Interviewer: The target is an SMI1/KNR4 family protein from Streptomyces: MSNDVIAAWDRIESRMRLHPPAYPVPPGASDELIAEVEAEFGFLLPADLRTLWRRCGGPVGPLTPEGEVLLGVRQTLDTYHLLKHPGAWETKWIPFTADEPDDPFSGTFIDAVTGLIGSWNRQDFSQLYDVDSTLTGYLTEVADELR

The starting binder is an antibody Fv: VH: DVQLQESGPSLVKPSQTLSLTCSVTGDSLPYSFYSWIRKFPGNRLEYMGFVEYNDKTYYNPSLKSRISITRDTSKNQYYLDLNSVTTEDTATYYCANDGLAYWGQGTLVTVSA VL: DIVLTQSPATLSVTPGNSVSLSCRASQSVRIYLHWYQQKSHESPRLLIKYAKTLLSGIPSRFSGSGSGTDFTLSINSVETEDFGMYFCQQDKKKNLTFGGGTKLEIK

Structure prediction before any mutation:
């Protein structure tokens, strides 16, 4: 399970070390930082996302030349607060990428209940798009695009 | 259902400011976003920009020095001002809601001397 | 800016036949590609969001496919009310762009 996330990430990281992106690969986040942010959310975050953060604390990317930036642990919390609106954003949708980490407009989220990935666009909260992929599936697709 | 209607002048002289109003009726959330889009002769569509609920705006870089999008929430109205127009600004102007899901009927603005 | 190139510019079809309309992006827009129909003297009508999600009330003969840079709108068994302009649009970035359109006309 968690090894699948790490395996997919290692493929991406290898390419980014050869061709550094605008946000280069950072160290993994500490368990203490992840726990602090999880406490601020007030619910258990997806295990695959926590596994990814221990490997790479973000921000990092864009993950592909035209892709999105993987948000840092605190940037995920900041972006969650930006996106959370009554009636528009589900409480357990966790944004983990954005087009621009400092001024997010579009990105992906993971549903903490199902573990499935969705897409969001700040201009259109009424028509969020769900995909039938996990975090591992998402990262595998990114790694395949990079080859 | 939300309904949008553009209003304003149909003829504007070069160098003047084009000013349009989008009036919104029906259900509208306080967090709705409104955009302006124009369609040139020859069927080319151009996204002009949006205004957010907190008055933050985005403008197409090609228009950035000339465009202003504002709102009056008490009237449920959204405004487009385009300064220093030329004949190349002749187009049908539309407003649209979140995700460009609903568009107004459009208003043709001709820029002519 | 992300350039969306639609082809063909004009597509003539006999009602009852099926067609495919192409939209190609100058860089990947992943799934952030949407399709609109515009008939004469009407406003654009949103058909498909996120490449393949058909909006409520749009006939099932419409479908979308693709991701990244190559996208297709398909119409199975074209009906007379389907004639008009079709546009693709991307919103991966704040500077939203539209394709140049495909005119679907009766043969």
């Amino acid at each position: 399970m968690s090894n699948d996330v790490i395996a997919a990430w290692d493929r991406i990281e290898s390419r980014m070390r050869l061709h550094p992106p605008a946000y280069p690969v950072p160290p993994g986040a500490s368990d203490e930082l992840i726990a602090e942010v999880e406490a601020e959310f007030g619910f258990l975050l997806p295990a695959d996302l926590r596994t990814l953060w221990r490997r790479c604390g973000g921000p990092v990317g864009p993950l592909t030349p035209e892709g999105e930036v993987l948000l840092g642990v605190r940037q995920t919390l900041d972006t969650y607060h930006l996106l959370k609106h009554p009636g528009a954003w589900e409480t357990k949708w966790i944004p983990f990428t954005a087009d621009e980490p400092d001024d997010p407009f579009s990105g992906t989220f993971i549903d903490a209940v199902t573990g499935l990935i969705g897409s969001w666009n700040r201009q259109d909260f009424s028509q969020l798009y769900d995909v039938d992929s996990t975090l591992t599936g998402y990262l595998t697709e990114v790694a395949d695009e990079l080859r | 259902d939300v309904q949008l209607q553009e209003s304003g002048p149909s003829l504007v002289k070069p160098s003047q400011t084009l000013s349009l109003t989008c009036s919104v009726t029906g259900d509208s959330l306080p967090y709705s976003f409104y955009s302006w889009i124009r369609k040139f002769p020859g069927n080319r569509l151009e996204y002009m920009g949006f205004v957010e609920y907190n008055d933050k705006t985005y403008y197409n870089p090609s228009l950035k020095s000339r465009i202003s999008i504002t709102r009056d929430t008490s009237k449920n109205q959204y405004y487009l001002d385009l300064n220093s127009v030329t004949t190349e600004d002749t187009a049908t102007y539309y407003c649209a809601n979140d995700g460009l899901a609903y568009w107004g009927q459009g208003t043709l603005v001709t820029v002519s001397a | 800016d992300i350039v969306l190139t639609q082809s063909p510019a004009t597509l003539s079809v006999t009602p009852g036949n099926s067609v495919s309309l192409s939209c190609r992006a100058s860089q990947s827009v992943r799934i952030y590609l949407h399709w609109y129909q515009q008939k004469s003297h009407e406003s654009p009508r949103l058909l498909i969001k996120y490449a393949k999600t058909l909006l409520s009330g749009i006939p099932s003969r419409f479908s979308g496919s693709g991701s990244g840079t190559d996208f297709t709108l398909s119409i199975n068994s074209v009906e007379t009310e389907d004639f008009g302009m079709y546009f693709c649009q991307q919103d991966k970035k704040k500077n939203l762009t539209f394709g140049g359109g495909t005119k679907l006309e009766i043969k």

Where do they meet?

Designer: Mostly at target loops, around E66 to E68, D103 to S106 and N121 to F125. Numbering is sequential along each chain; binder residues carry VH or VL, and unlabelled residues are the target's. Every complex here is a model, and every binding outcome is predicted from those models, not measured.

Interviewer: What happens with VH E52M and VH Y53F?

Designer: In CDR-H2, VH E52 forms a salt bridge with R122, while VH Y53 grazes H85. The design scores far below the start and has no reliable pose. Methionine cannot pair with arginine's charge, a plausible cause, though the two substitutions are not separated.

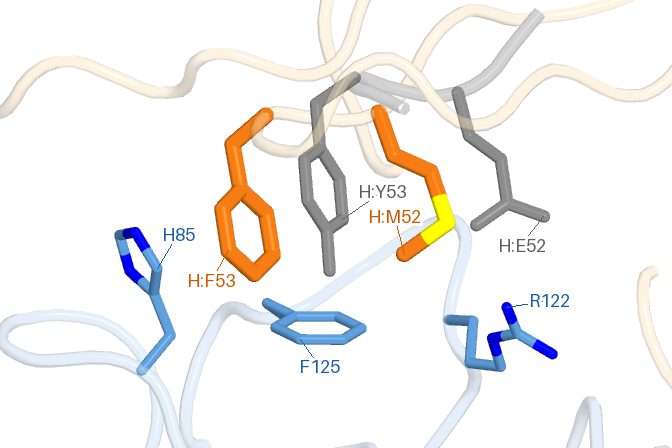
VH E52M and VH Y53F near H85, R122 and F125, with old side chains gray, new ones orange and target residues blue. In every panel, a dashed line is a polar contact in that particular model; a bond that most other predictions lack is treated as absent in the text.

Interviewer: And VL K92Y with VL K93V?

Designer: In CDR-L3, VL K92 hydrogen-bonds to the E66 backbone and, through its own backbone, to S106. VL K93 brushes D99, E100 and F105. The pair is predicted to diminish binding greatly. No dependable complex emerges, perhaps because two positive charges disappear beside an acidic surface.

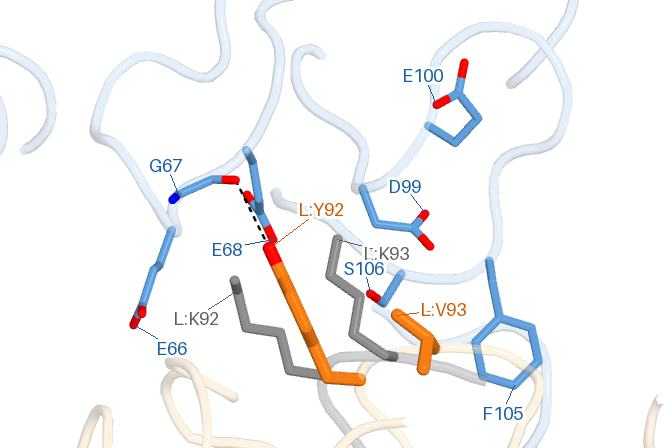
VL K92Y and VL K93V near E66, E68, D99 and S106.

Interviewer: What about VH Y53F with VH G99N?

Designer: VH Y53 lightly touches H85, and VH G99 in CDR-H3 makes a backbone-to-backbone hydrogen bond with Q123. This is expected to hurt badly. The binder's placement becomes uncertain. That close approach may need glycine's small size or flexibility, but VH Y53F could also be responsible.

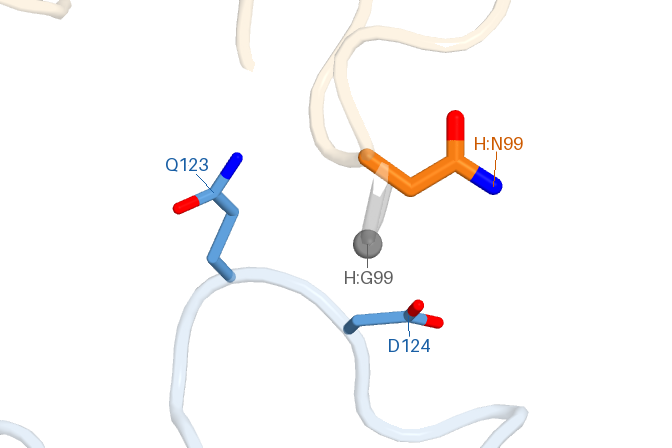
VH G99N near Q123 and D124.

Interviewer: How do VL Y50N and VL T53N fare?

Designer: In CDR-L2, VL Y50 rests against L128 and Y129, while VL T53 has no lasting contact. The design scores below the start. VL N50 only skims Q127, and VL N53 stays unengaged. Losing the aromatic surface probably outweighs packing gained elsewhere at D124 and E66.

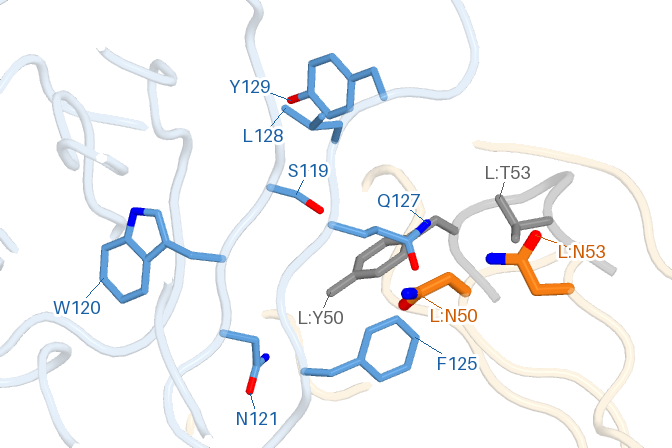
VL Y50N and VL T53N near Q127, L128 and Y129.

Interviewer: What does VL K94P do?

Designer: VL K94 in CDR-L3 pairs with D103 and lies against F105. Proline is predicted to be deleterious. It keeps the F105 contact, but D103 loses its salt bridges to both this position and VH K56, suggesting that packing alone is insufficient here.

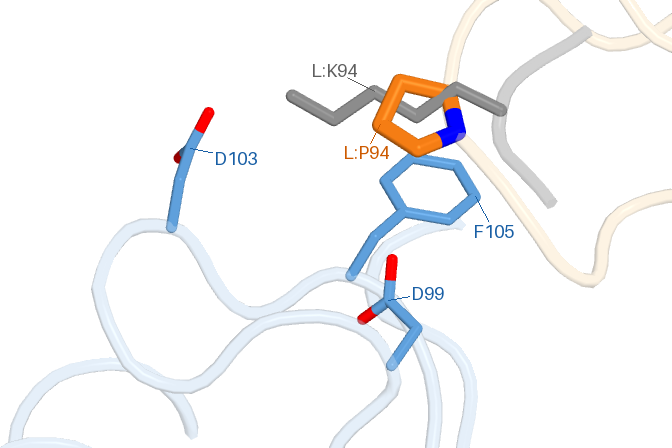
VL K94P near D99, D103 and F105.

Interviewer: And VL D91E?

Designer: VL D91, also in CDR-L3, hydrogen-bonds to N121 through both backbone and side chain. Glutamate is expected to hurt, and it leaves the pose unresolved. Since the charge is unchanged, the extra length is the likely problem.

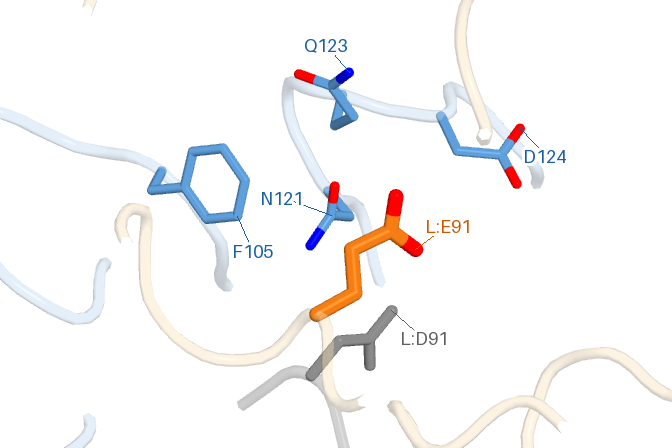
VL D91E near F105, N121 and Q123.

Interviewer: What about VL Y32N?

Designer: VL Y32 in CDR-L1 sits against S106 and S119 and hydrogen-bonds to the G107 backbone. The substitution is predicted to boost binding, and this becomes the working design. VL N32 only grazes N121, while E68 switches its salt bridge from VL R30 to VL K92, which also settles against E66. Removing the ring may let neighbouring residues fit better.

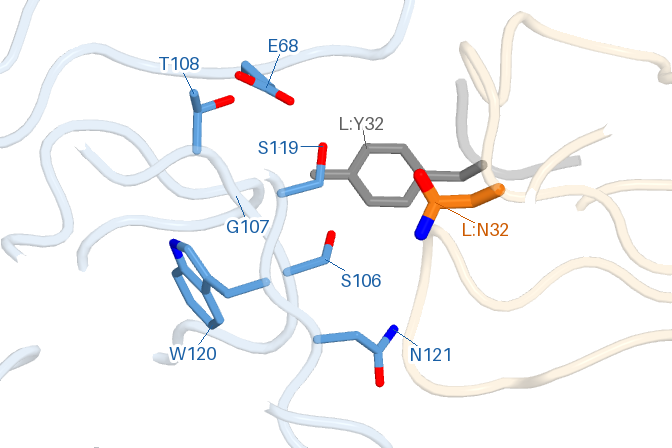
VL Y32N near S106, G107, S119 and N121.

Interviewer: What comes of adding VH E52Y and VL D91V?

Designer: VH E52 still pairs with R122, and the VL D91 backbone bonds to N121. The result scores far below the working design, with no trustworthy pose. Losing the R122 salt bridge may matter, as may putting a nonpolar valine beside N121.

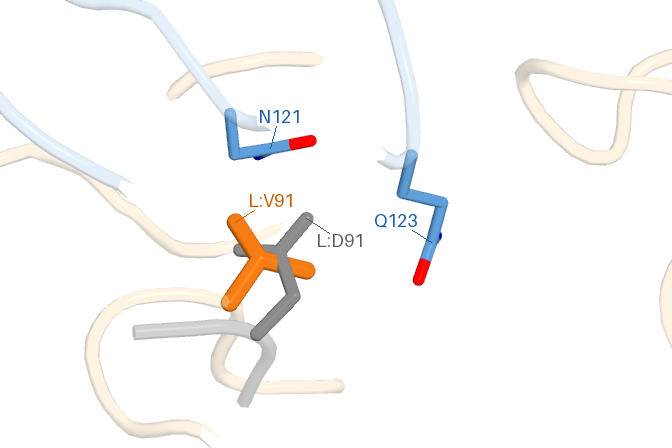
VL D91V near N121 and Q123.

Interviewer: And VL K94N with VL L96F?

Designer: Both original CDR-L3 residues lean on F105, and VL K94 also pairs with D103. Together the substitutions are predicted to be strongly deleterious. The model cannot place the binder reliably, so lost charge pairing and crowding at F105 remain only possibilities.

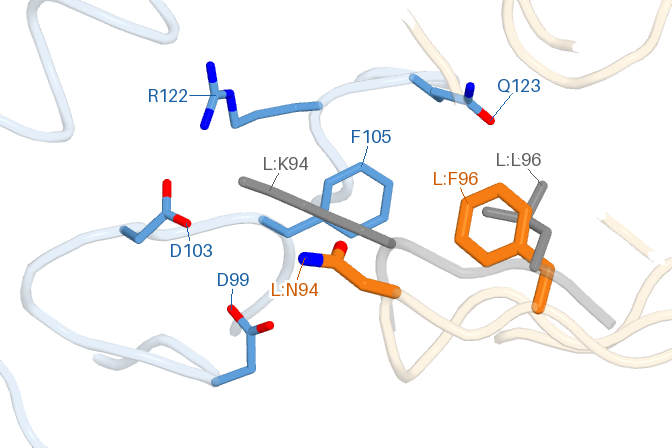
VL K94N and VL L96F near D103, F105 and Q123.

Interviewer: How about VH E52W with VL D91T?

Designer: The original residues engage R122 and N121, respectively. This combination is predicted to diminish binding sharply. VH W52 lies against R122 and F125, while VL T91 bonds to N121 and touches Q123. Other contacts shift, including loss of the bond from VH S35 to Q123. Aromatic packing seems a poor replacement for the salt bridge, although threonine's share is unknown.

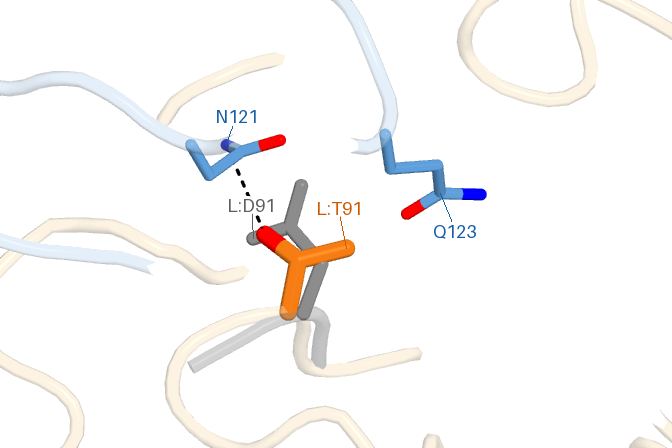
VL D91T near N121 and Q123.

Interviewer: What happens with VH Y34S and VL R30G?

Designer: VH Y34 in CDR-H1 has no stable target contact. VL R30 in CDR-L1 touches E66, hydrogen-bonds to S119 and forms a salt bridge with D130. The pair scores above the working design, and both carry forward. VL G30 merely brushes E66, VL Y50 gains contact with S126, and VH F33 and VH S35 lose contacts with F125 and Q123, respectively. These contacts do not explain the gain.

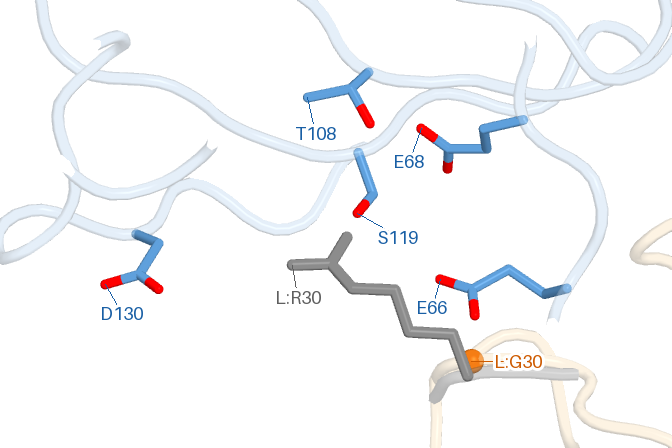
VL R30G near E66, S119 and D130.

Interviewer: And VL G30R together with VL D91S?

Designer: VL G30 just reaches E66, and VL D91 bonds to N121 through backbone and side chain. The combination is predicted to be roughly neutral, so neither is kept. VL R30 pairs with E68 and bonds to G107 and S119, while VL S91 retains the N121 bonds and adds packing against Q123. VL S28 loses its hold on P65 and E66, so gains and losses may cancel.

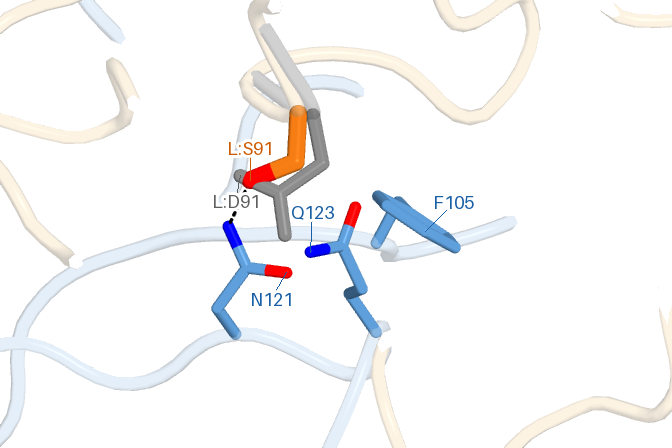
VL D91S near F105, N121 and Q123.

Interviewer: What about VL D91S with VL K93R?

Designer: VL D91 holds N121, while VL K93 only skims E66, D99 and F105. This pair is expected to help, and both join the working design. VL R93 forms a salt bridge with D99, and VL S91 keeps the N121 bonds while meeting Q123, which gains a bond from the VH G99 backbone. Arginine's reach and serine's compactness may both contribute, but neither is isolated.

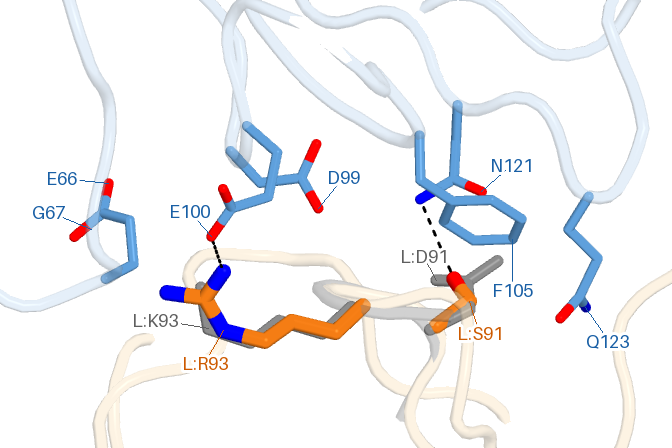
VL D91S and VL K93R near D99, N121 and Q123.

Interviewer: How does VL S91K compare?

Designer: VL S91 bonds to N121 and nestles against Q123. Lysine scores below the working design. It lies along F105 and N121 and keeps the backbone bond, but the side-chain bond goes, as do bonds from VL N32 to N121 and the added one from VH G99 to Q123. Like glutamate, it is probably too long.

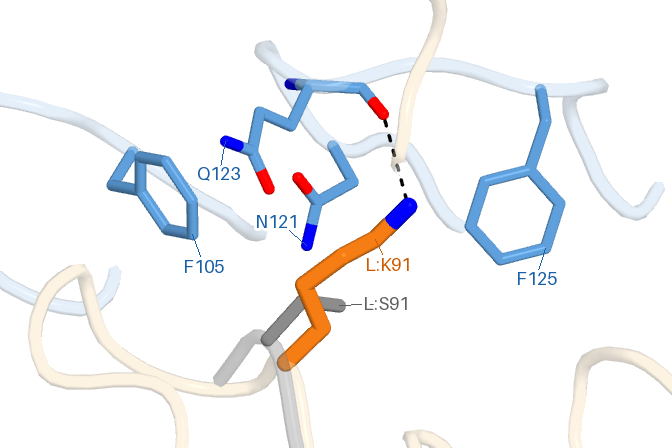
VL S91K near F105, N121 and Q123.

Interviewer: And VL K49R?

Designer: VL K49, a framework residue, lightly contacts D124 and Q127. Arginine scores about level with the working design and is not kept. It forms a salt bridge with D124, perhaps offset by VH S32 losing contact with F125.

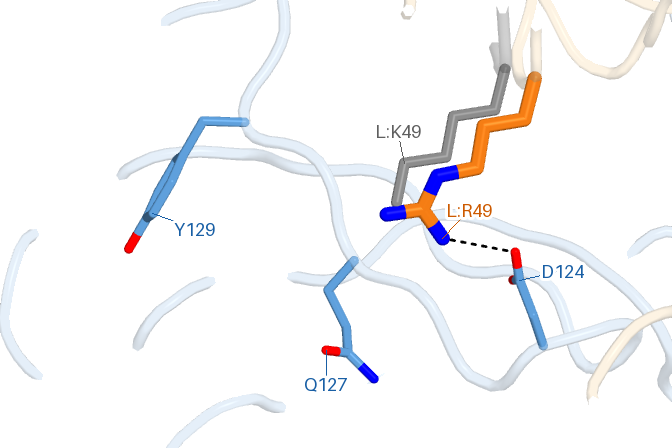
VL K49R near D124, Q127 and Y129.

Interviewer: Which design comes out best overall?

Designer: The one carrying VH Y34S, VL R30G, VL Y32N, VL D91S and VL K93R. It scores far above the start, with a confidently modelled interface.

Its sequence is: VH: DVQLQESGPSLVKPSQTLSLTCSVTGDSLPYSFSSWIRKFPGNRLEYMGFVEYNDKTYYNPSLKSRISITRDTSKNQYYLDLNSVTTEDTATYYCANDGLAYWGQGTLVTVSA VL: DIVLTQSPATLSVTPGNSVSLSCRASQSVGINLHWYQQKSHESPRLLIKYAKTLLSGIPSRFSGSGSGTDFTLSINSVETEDFGMYFCQQSKRKNLTFGGGTKLEIK

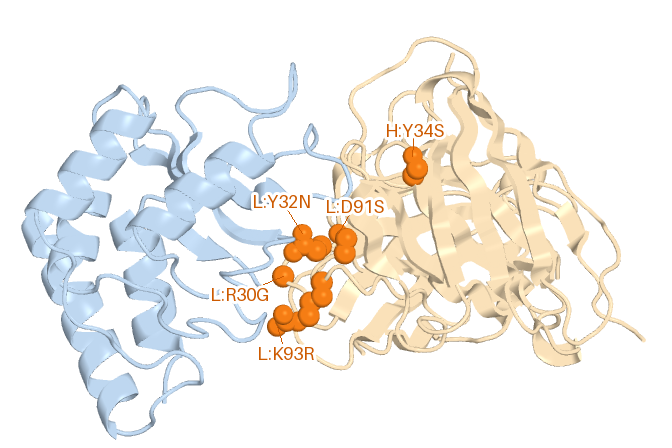
The final complex, with the target pale blue, the binder pale orange and side chains that differ from the start as orange spheres.

Interviewer: So what does this target want from a binder?

Designer: The predictions favor a positively charged CDR-L3 facing the acidic loops: VL K92 at E68, VL R93 at D99 and VL K94 at D103. They also favor an acid, VH E52, opposite R122, though apart from VL K94 this evidence comes from paired substitutions. F105 is covered by VH F33, VL K94 and VL L96. Around N121 and Q123, the preference is for compact polar residues at VL 32 and VL 91, probably with glycine at VH 99 and an aromatic ring at VL 50.

They disfavor long side chains at VL 91, proline at VL 94 and exchanging those charge partners for hydrophobic bulk. An added salt bridge does not guarantee better predicted binding, and a smaller residue can score higher despite touching less of the target.